The surface this binder covers is mostly helical, edged by loops, and mixes nonpolar side chains with polar and charged ones. It belongs to a pyrin domain-containing protein from Sauria, and the binder is a 126-residue nanobody (VHH). Every structure and binding effect described here is computed, not measured.

Target sequence: MEKTITDSLVSTLENLRENELKKFKLKLHEFPVKKGYDNIPRGTLEKADVVDLSLLLLNFYTRDYAVQVTAEVLRTINCRDEAERLLGHCRKGTNHTF

Starting nanobody: QVQLQESGGGLVQPGGSLRLSCAASGFTLSTDLNYWVRQAPEKGLEWVSTILGRKDNTYYKDSVKGRFTVSRDNAKNTLYLQMNSLKPEDAAQYYCAKHDPDGDYGGSGPYGDGYRGQGTQVTVSS

Backbone model:
């Protein structure tokens, strides 16, 4: 089965410990997003489970940027291995053209 | 097939009110993330409001907070946006949108990855 970007986000965020997920949500709300984008509302993040959080990331930031934002926030909370695995999966589908 | 049809737009004076409706078919609003976006001429889409899942948590862009209220009627499968104290800056084509996490309906740019209807025009004139 081919893994979608949604599946990649869900599996990455599912493996965070409860404390790491709380830190992720805090740093995501504070993340300095590109001009033209908005941060996801704090109340939405606090109540969102991992599936809803993955959907909100894709909704607010589009496919490629959502992955980038997720990876950068993961690095900020010292989940660097998780960030690099996510980027590796998503880059194989989008970034290796001649 | 997923379909969304916005209605309720029109011409209003500054400080006036409008209520937008979005009739949905082909999916169930109560089990999904739904939102309103708007687009002024020659501008990108701008997020306005989101209503999330079965808990009906509502969220708003800061510039409309306190003036706009999103809601839905699950029996009618219809999303609403009540807009009060309208300003010239609110004039735009308003779209309701269904979240499209896997890109089944296409799109690009912020909030462009969701399926949306044809829109309804809101005009605010002095």

Residues are numbered sequentially along each chain, not by an antibody scheme. Each mutant is made from the best design so far, the incumbent, and compared with it.

## L52P

The binder's L52, in CDR2, only grazes the target's D52. Does L52P improve recognition of the target? No, predicted recognition worsens, and the starting design stays. The mutant cannot be placed reliably on the target. Proline restricts the backbone and removes an amide hydrogen, so it may distort the loop.

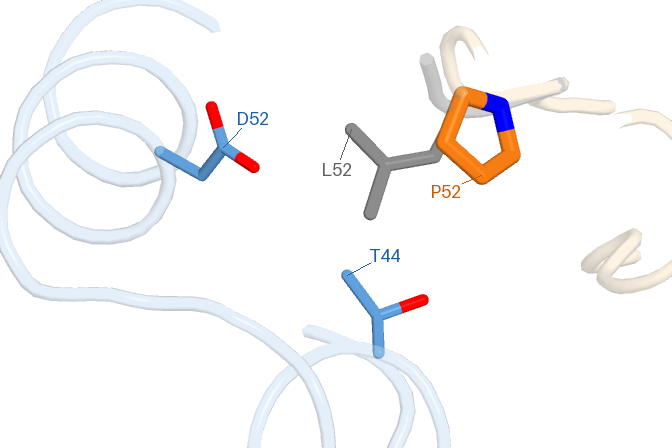
L52P laid onto the earlier pose, with the old side chain gray, the new one orange and target T44 and D52 blue. These views use one predicted model apiece and draw its polar contacts as dashes; some don't hold up in repeat predictions, and the text doesn't count them.

## Y59Q and D113H

In CDR2, Y59 rests on target T44; in CDR3, D113 brushes target L58 and R63. Do Y59Q and D113H reduce affinity? Yes, computed affinity seems to decrease, and neither is kept. No dependable pose emerges. Losing the broad tyrosine ring is a plausible cause, though the two mutations cannot be separated.

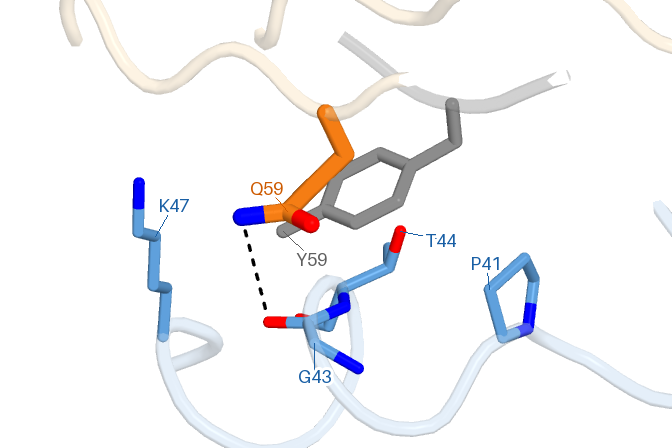
Y59Q beside target P41, G43, T44 and K47.

## H99F

H99 in CDR3 lies against target L55, L58 and N59 and hydrogen-bonds to the L55 backbone. Were the binder to carry H99F, how would it fare? Likely better than the incumbent, by prediction, so F99 is carried forward. It keeps the contacts with L58 and N59 but gives up those with L55, hydrogen bond included. A nonpolar ring may suit this leucine-rich patch well enough to outweigh that loss.

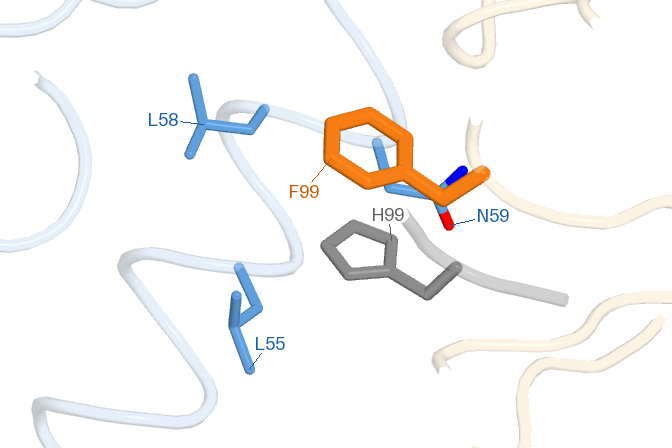
H99F with target L55, L58 and N59.

## Y111F and D113N

In CDR3, Y111 sits on target F60, hydrogen-bonds to target D38 and pairs its backbone with that of target N59. D113 now has no lasting contact. Does the Y111F, D113N mutant outperform the incumbent? Yes, it is predicted to, and both mutations stay. F111 presses on target N59 and F60, while N113 reaches target T62. The tyrosine hydroxyl appears dispensable, but the gain could come from either position.

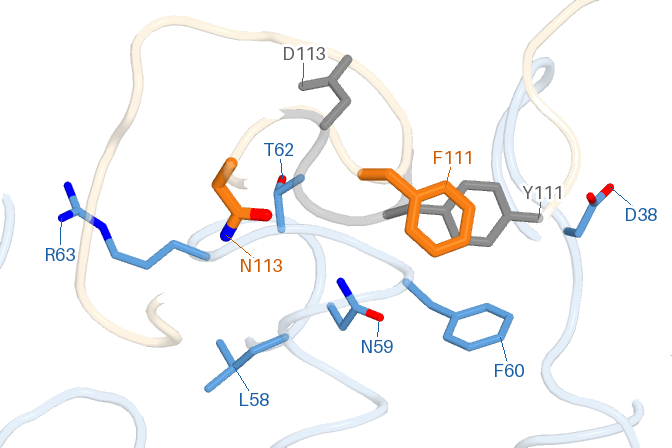
Y111F and D113N among target D38, N59, F60 and T62.

## G107E

G107, also in CDR3, makes no persistent contact with the target. How does G107E change affinity? It probably leaves modelled affinity unchanged, so the incumbent keeps its glycine. The glutamate finds no regular partner either, which may be why its size and charge matter so little.

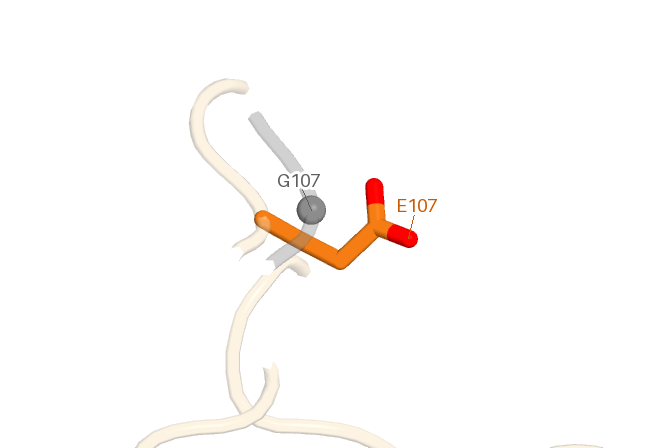
G107E, with no target residue near enough to draw.

## Y35F and D102G

Y35 in CDR1 leans on target N59, while D102 in CDR3 touches target T4 and hydrogen-bonds to both T4 and T6. Do Y35F and D102G improve recognition? No, predicted recognition worsens greatly, and both are discarded. The complex has no trustworthy arrangement. Glycine removes hydrogen-bond acceptors and may loosen CDR3, but the missing hydroxyl at binder position 35 could also contribute.

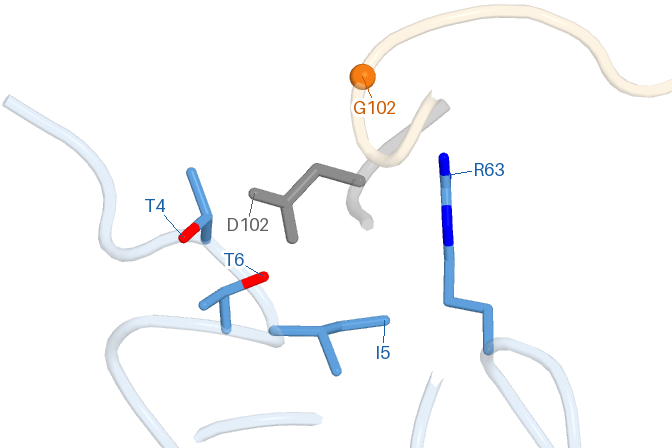
D102G near target T4, I5, T6 and R63.

## Y59L and F111V

The binder's Y59 now spans target T44, K47, A48 and D52, hydrogen-bonding to the last, and its F111 covers target N59 and F60. Do Y59L and F111V reduce affinity? Yes, modelled affinity seems to fall, and the incumbent stands.

The pose shifts: L59 moves onto target P41 and F60, V111 holds no regular contact, and binder T58 loses its backbone hydrogen bond to target K47. These smaller side chains probably cannot fill the space the rings occupy.

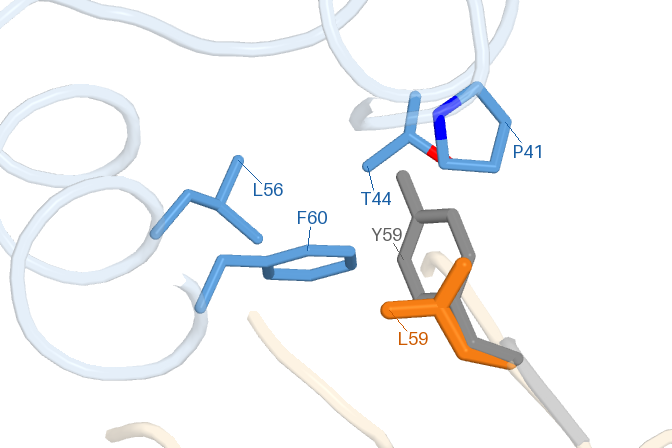
Y59L with target P41, T44, L56 and F60, the old binder laid onto the new pose.

## L52H and Y59K

Within CDR2, L52 lies against target D52 and L55, and Y59 retains its hydrogen bond and its spread from target T44 to D52. How would a binder carrying L52H and Y59K fare? Likely far worse in prediction, so neither is adopted. No convincing pose is found. Lysine might seem a natural partner for the target's aspartate, but any attraction apparently fails to repay the loss of leucine and tyrosine packing.

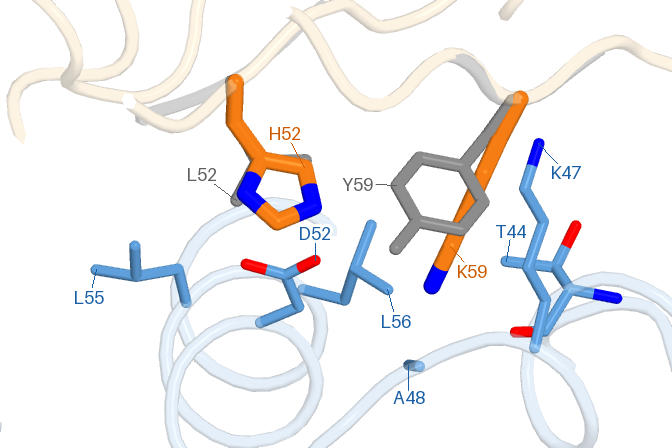
Y59K and L52H laid onto the earlier pose, with target T44, K47, A48, D52, L55 and L56.

## F99V and P110S

In CDR3, F99 meets target L58 and N59, and P110 nestles against the target loop at G36 and Y37. Does the F99V, P110S mutant outperform the incumbent? No, it is expected to underperform by a wide margin and is dropped. Its position on the target is uncertain. Valine has less reach than phenylalanine, and serine lacks proline's rigidity and nonpolar ring; either could be responsible.

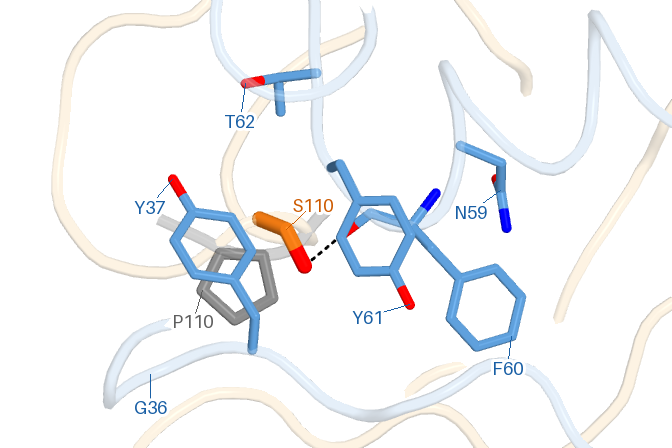
P110S near target G36, Y37, N59 and F60.

## L33Y and G107E

L33 in CDR1 touches target L55 and N59, while G107 remains unengaged. How do L33Y and G107E change affinity? They probably raise computed affinity, and this mutant becomes the incumbent.

Y33 rests on target L55, and E107 still has no lasting partner. Elsewhere, binder T50 gains a hydrogen bond to target N59, and F99 leaves target L58. Since G107E alone makes little difference, the larger tyrosine is the likelier source of the gain.

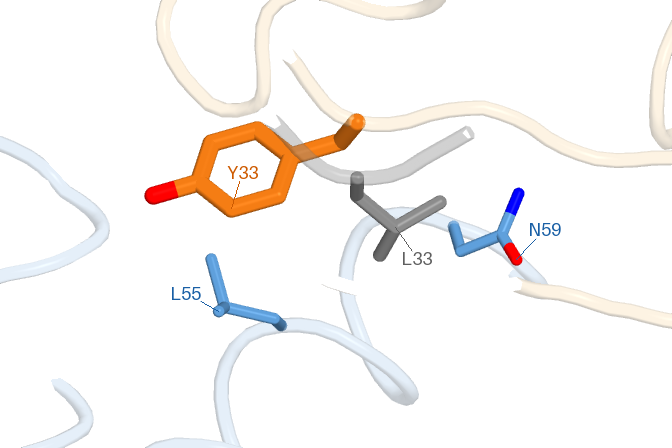
L33Y beside target L55 and N59.

## Y33F

The binder's new Y33 sits on target L55. Does Y33F, which removes only the hydroxyl, improve recognition? No, modelled recognition worsens, and tyrosine stays.

F33 contacts target L55 and N59, and F99 regains target L58. However, binder T50 loses its hydrogen bond, and binder L52 and Y59 part from target L55 and L56, respectively. The hydroxyl may help seat the neighboring residues, even without a target hydrogen bond of its own in the incumbent.

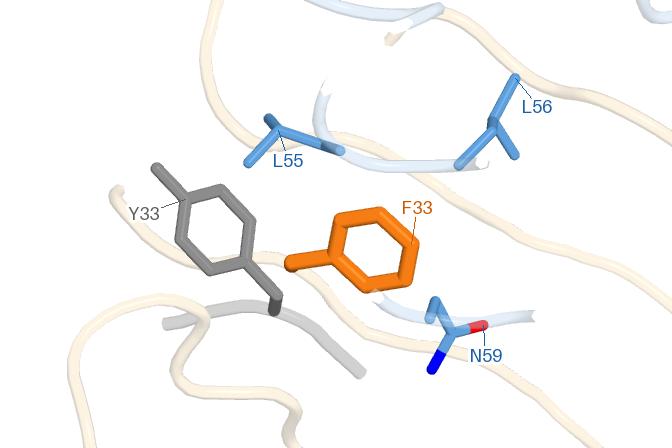
Y33F with target L55, L56 and N59.

## L52I

The binder's L52 contacts target D52 and L55. Does L52I reduce affinity? No, predicted affinity seems to increase, and I52 is carried forward.

Isoleucine itself touches only D52, but binder Y33 now reaches target L56 and N59 and hydrogen-bonds to N59. The binder's T50 loses its bond to that residue, Y59 leaves target L56, and P101 leaves target L58. Branching closer to the backbone may let Y33 settle more fully, which would make the benefit indirect.

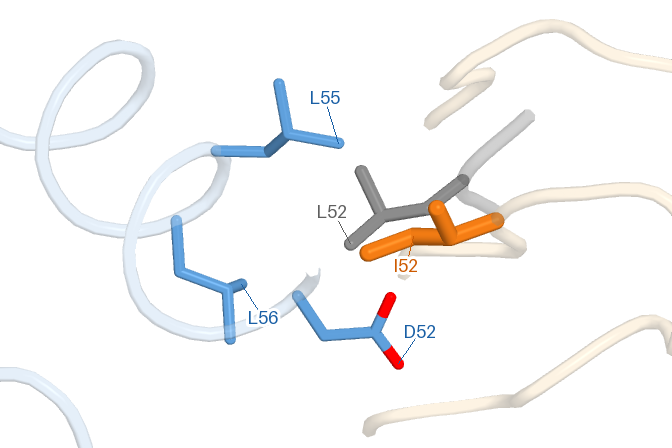
L52I beside target D52, L55 and L56.

## F111S

The binder's F111 lies on target N59 and F60, with a backbone-to-backbone hydrogen bond to N59. Were the binder to carry F111S, how would it fare? Far worse than the incumbent, the prediction suggests, so F111 remains. The mutant has no reliable pose. Serine offers the same backbone groups, which implies that the large nonpolar ring is what holds this stretch of CDR3 in place.

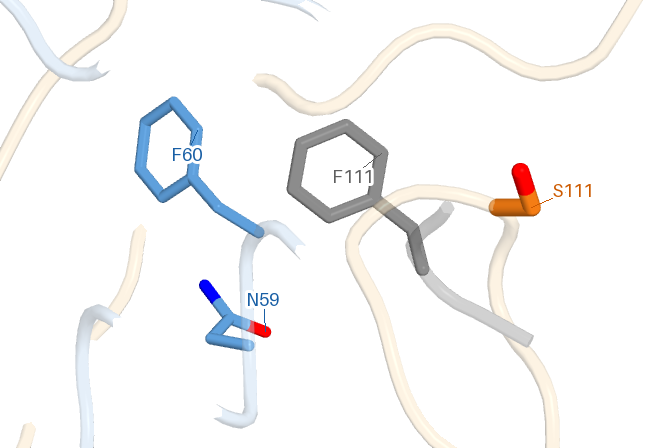
F111S with target N59 and F60.

## P110L and F111L

The binder's P110 meets target G36 and Y37, next to where F111 meets target N59 and F60. Does the P110L, F111L mutant outperform the incumbent? No, it underperforms severely in the computation and is set aside. It cannot be positioned with any certainty. Leucine is nonpolar too, so shape probably matters here, whether that is proline's fixed bend, phenylalanine's flat face or both.

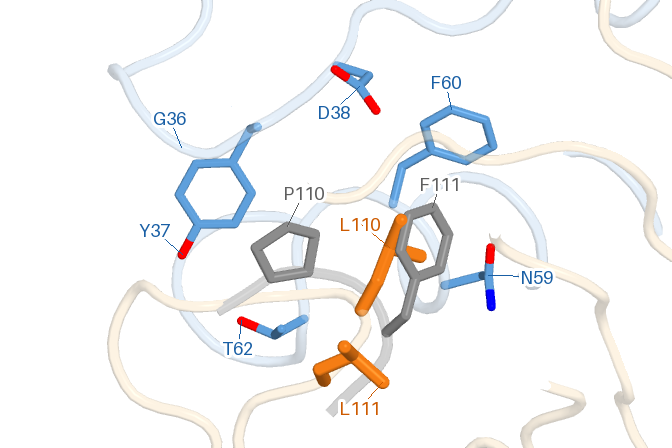
P110L and F111L among target G36, Y37, N59 and F60.

## D102T

By now the binder's D102 only skims target T4 and T6. How does D102T change affinity? It probably leaves predicted affinity where it is, and aspartate is retained. Threonine makes a glancing contact with target R63. Trading one marginal contact for another seems to cost little, and the negative charge appears unnecessary at this stage.

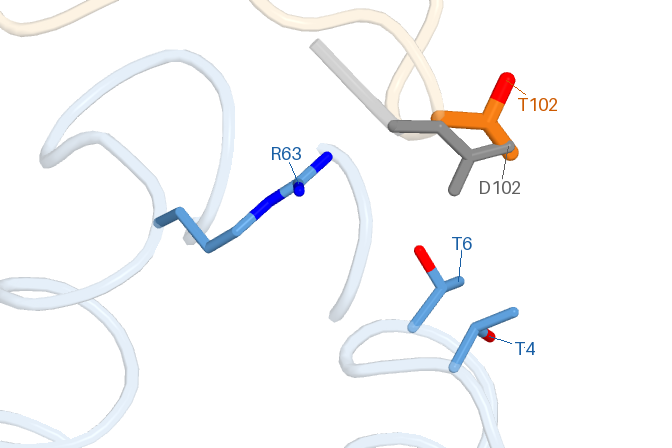
D102T near target T4, T6 and R63.

## Y35I and G106Q

The binder's Y35 rests on target N59, while G106 in CDR3 has no consistent contact. Do Y35I and G106Q improve recognition? No, computed recognition worsens, and the incumbent holds.

I35 scarcely reaches N59, Q106 stays unengaged, and binder P101 moves from target L55 to L58. Reduced packing alone need not be the cause: isoleucine's branched shape or the loss of a flexible glycine could matter.

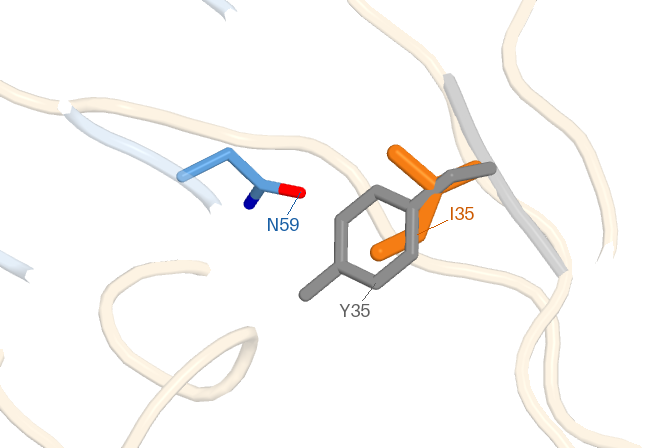
Y35I beside target N59.

## Y35L and G112L

Again Y35 starts on target N59, and G112 in CDR3 lacks a regular partner. Do Y35L and G112L reduce affinity? No, modelled affinity seems to rise, and both are kept.

L35 only brushes N59 and L112 makes no lasting target contact, but binder F111 gains a further backbone hydrogen bond to N59. The leucines' own contacts do not explain the gain; one or both may adjust how CDR3 sits.

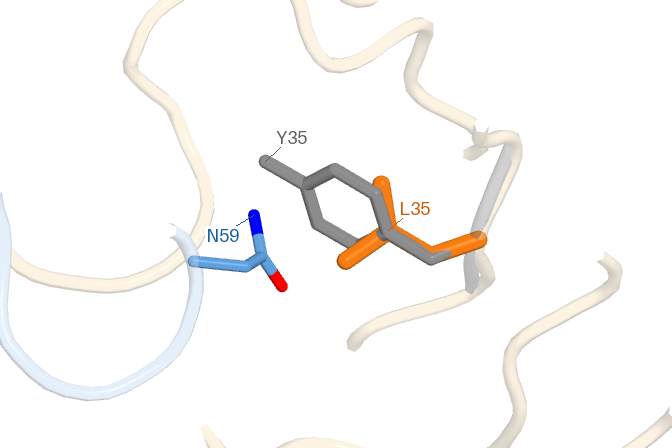
Y35L beside target N59.

## The resulting design

That mutant is the best overall, predicted to bind far better than the start. It carries L33Y, Y35L, L52I, H99F, G107E, Y111F, G112L and D113N.

Final sequence: QVQLQESGGGLVQPGGSLRLSCAASGFTLSTDYNLWVRQAPEKGLEWVSTIIGRKDNTYYKDSVKGRFTVSRDNAKNTLYLQMNSLKPEDAAQYYCAKFDPDGDYGESGPFLNGYRGQGTQVTVSS

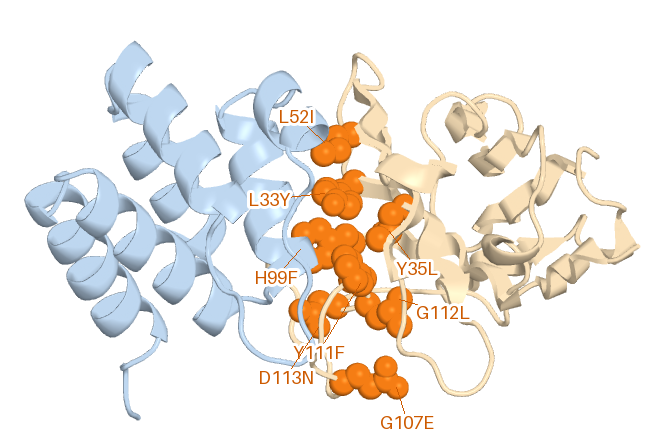
The whole final complex, target pale blue and binder pale orange, with side chains that differ from the start as orange spheres.

What does this target want from a binder? The predictions favor aromatic rings around its helical stretch from L55 to F60. At binder position 33 they prefer tyrosine, which ends up hydrogen-bonded to target N59. At 99 and 111 they favor phenylalanine, against target L58 and F60 respectively, with both also meeting N59.

In CDR2, they favor isoleucine at 52 and keeping Y59, which joins binder N57 in hydrogen-bonding to target D52. The best design also retains framework W47 on target P41 and F60, and P110 on target Y37. Leucines at binder positions 35 and 112 are supported only as a pair, while glutamate at 107 and threonine at 102 appear neutral.

The predictions argue against proline at binder position 52 and serine at 111. Less certainly, because these mutations come in pairs, they also discourage glycine at 102, replacing P110, and exchanging the rings at 59, 99 or 111 for nonaromatic side chains, even nonpolar ones.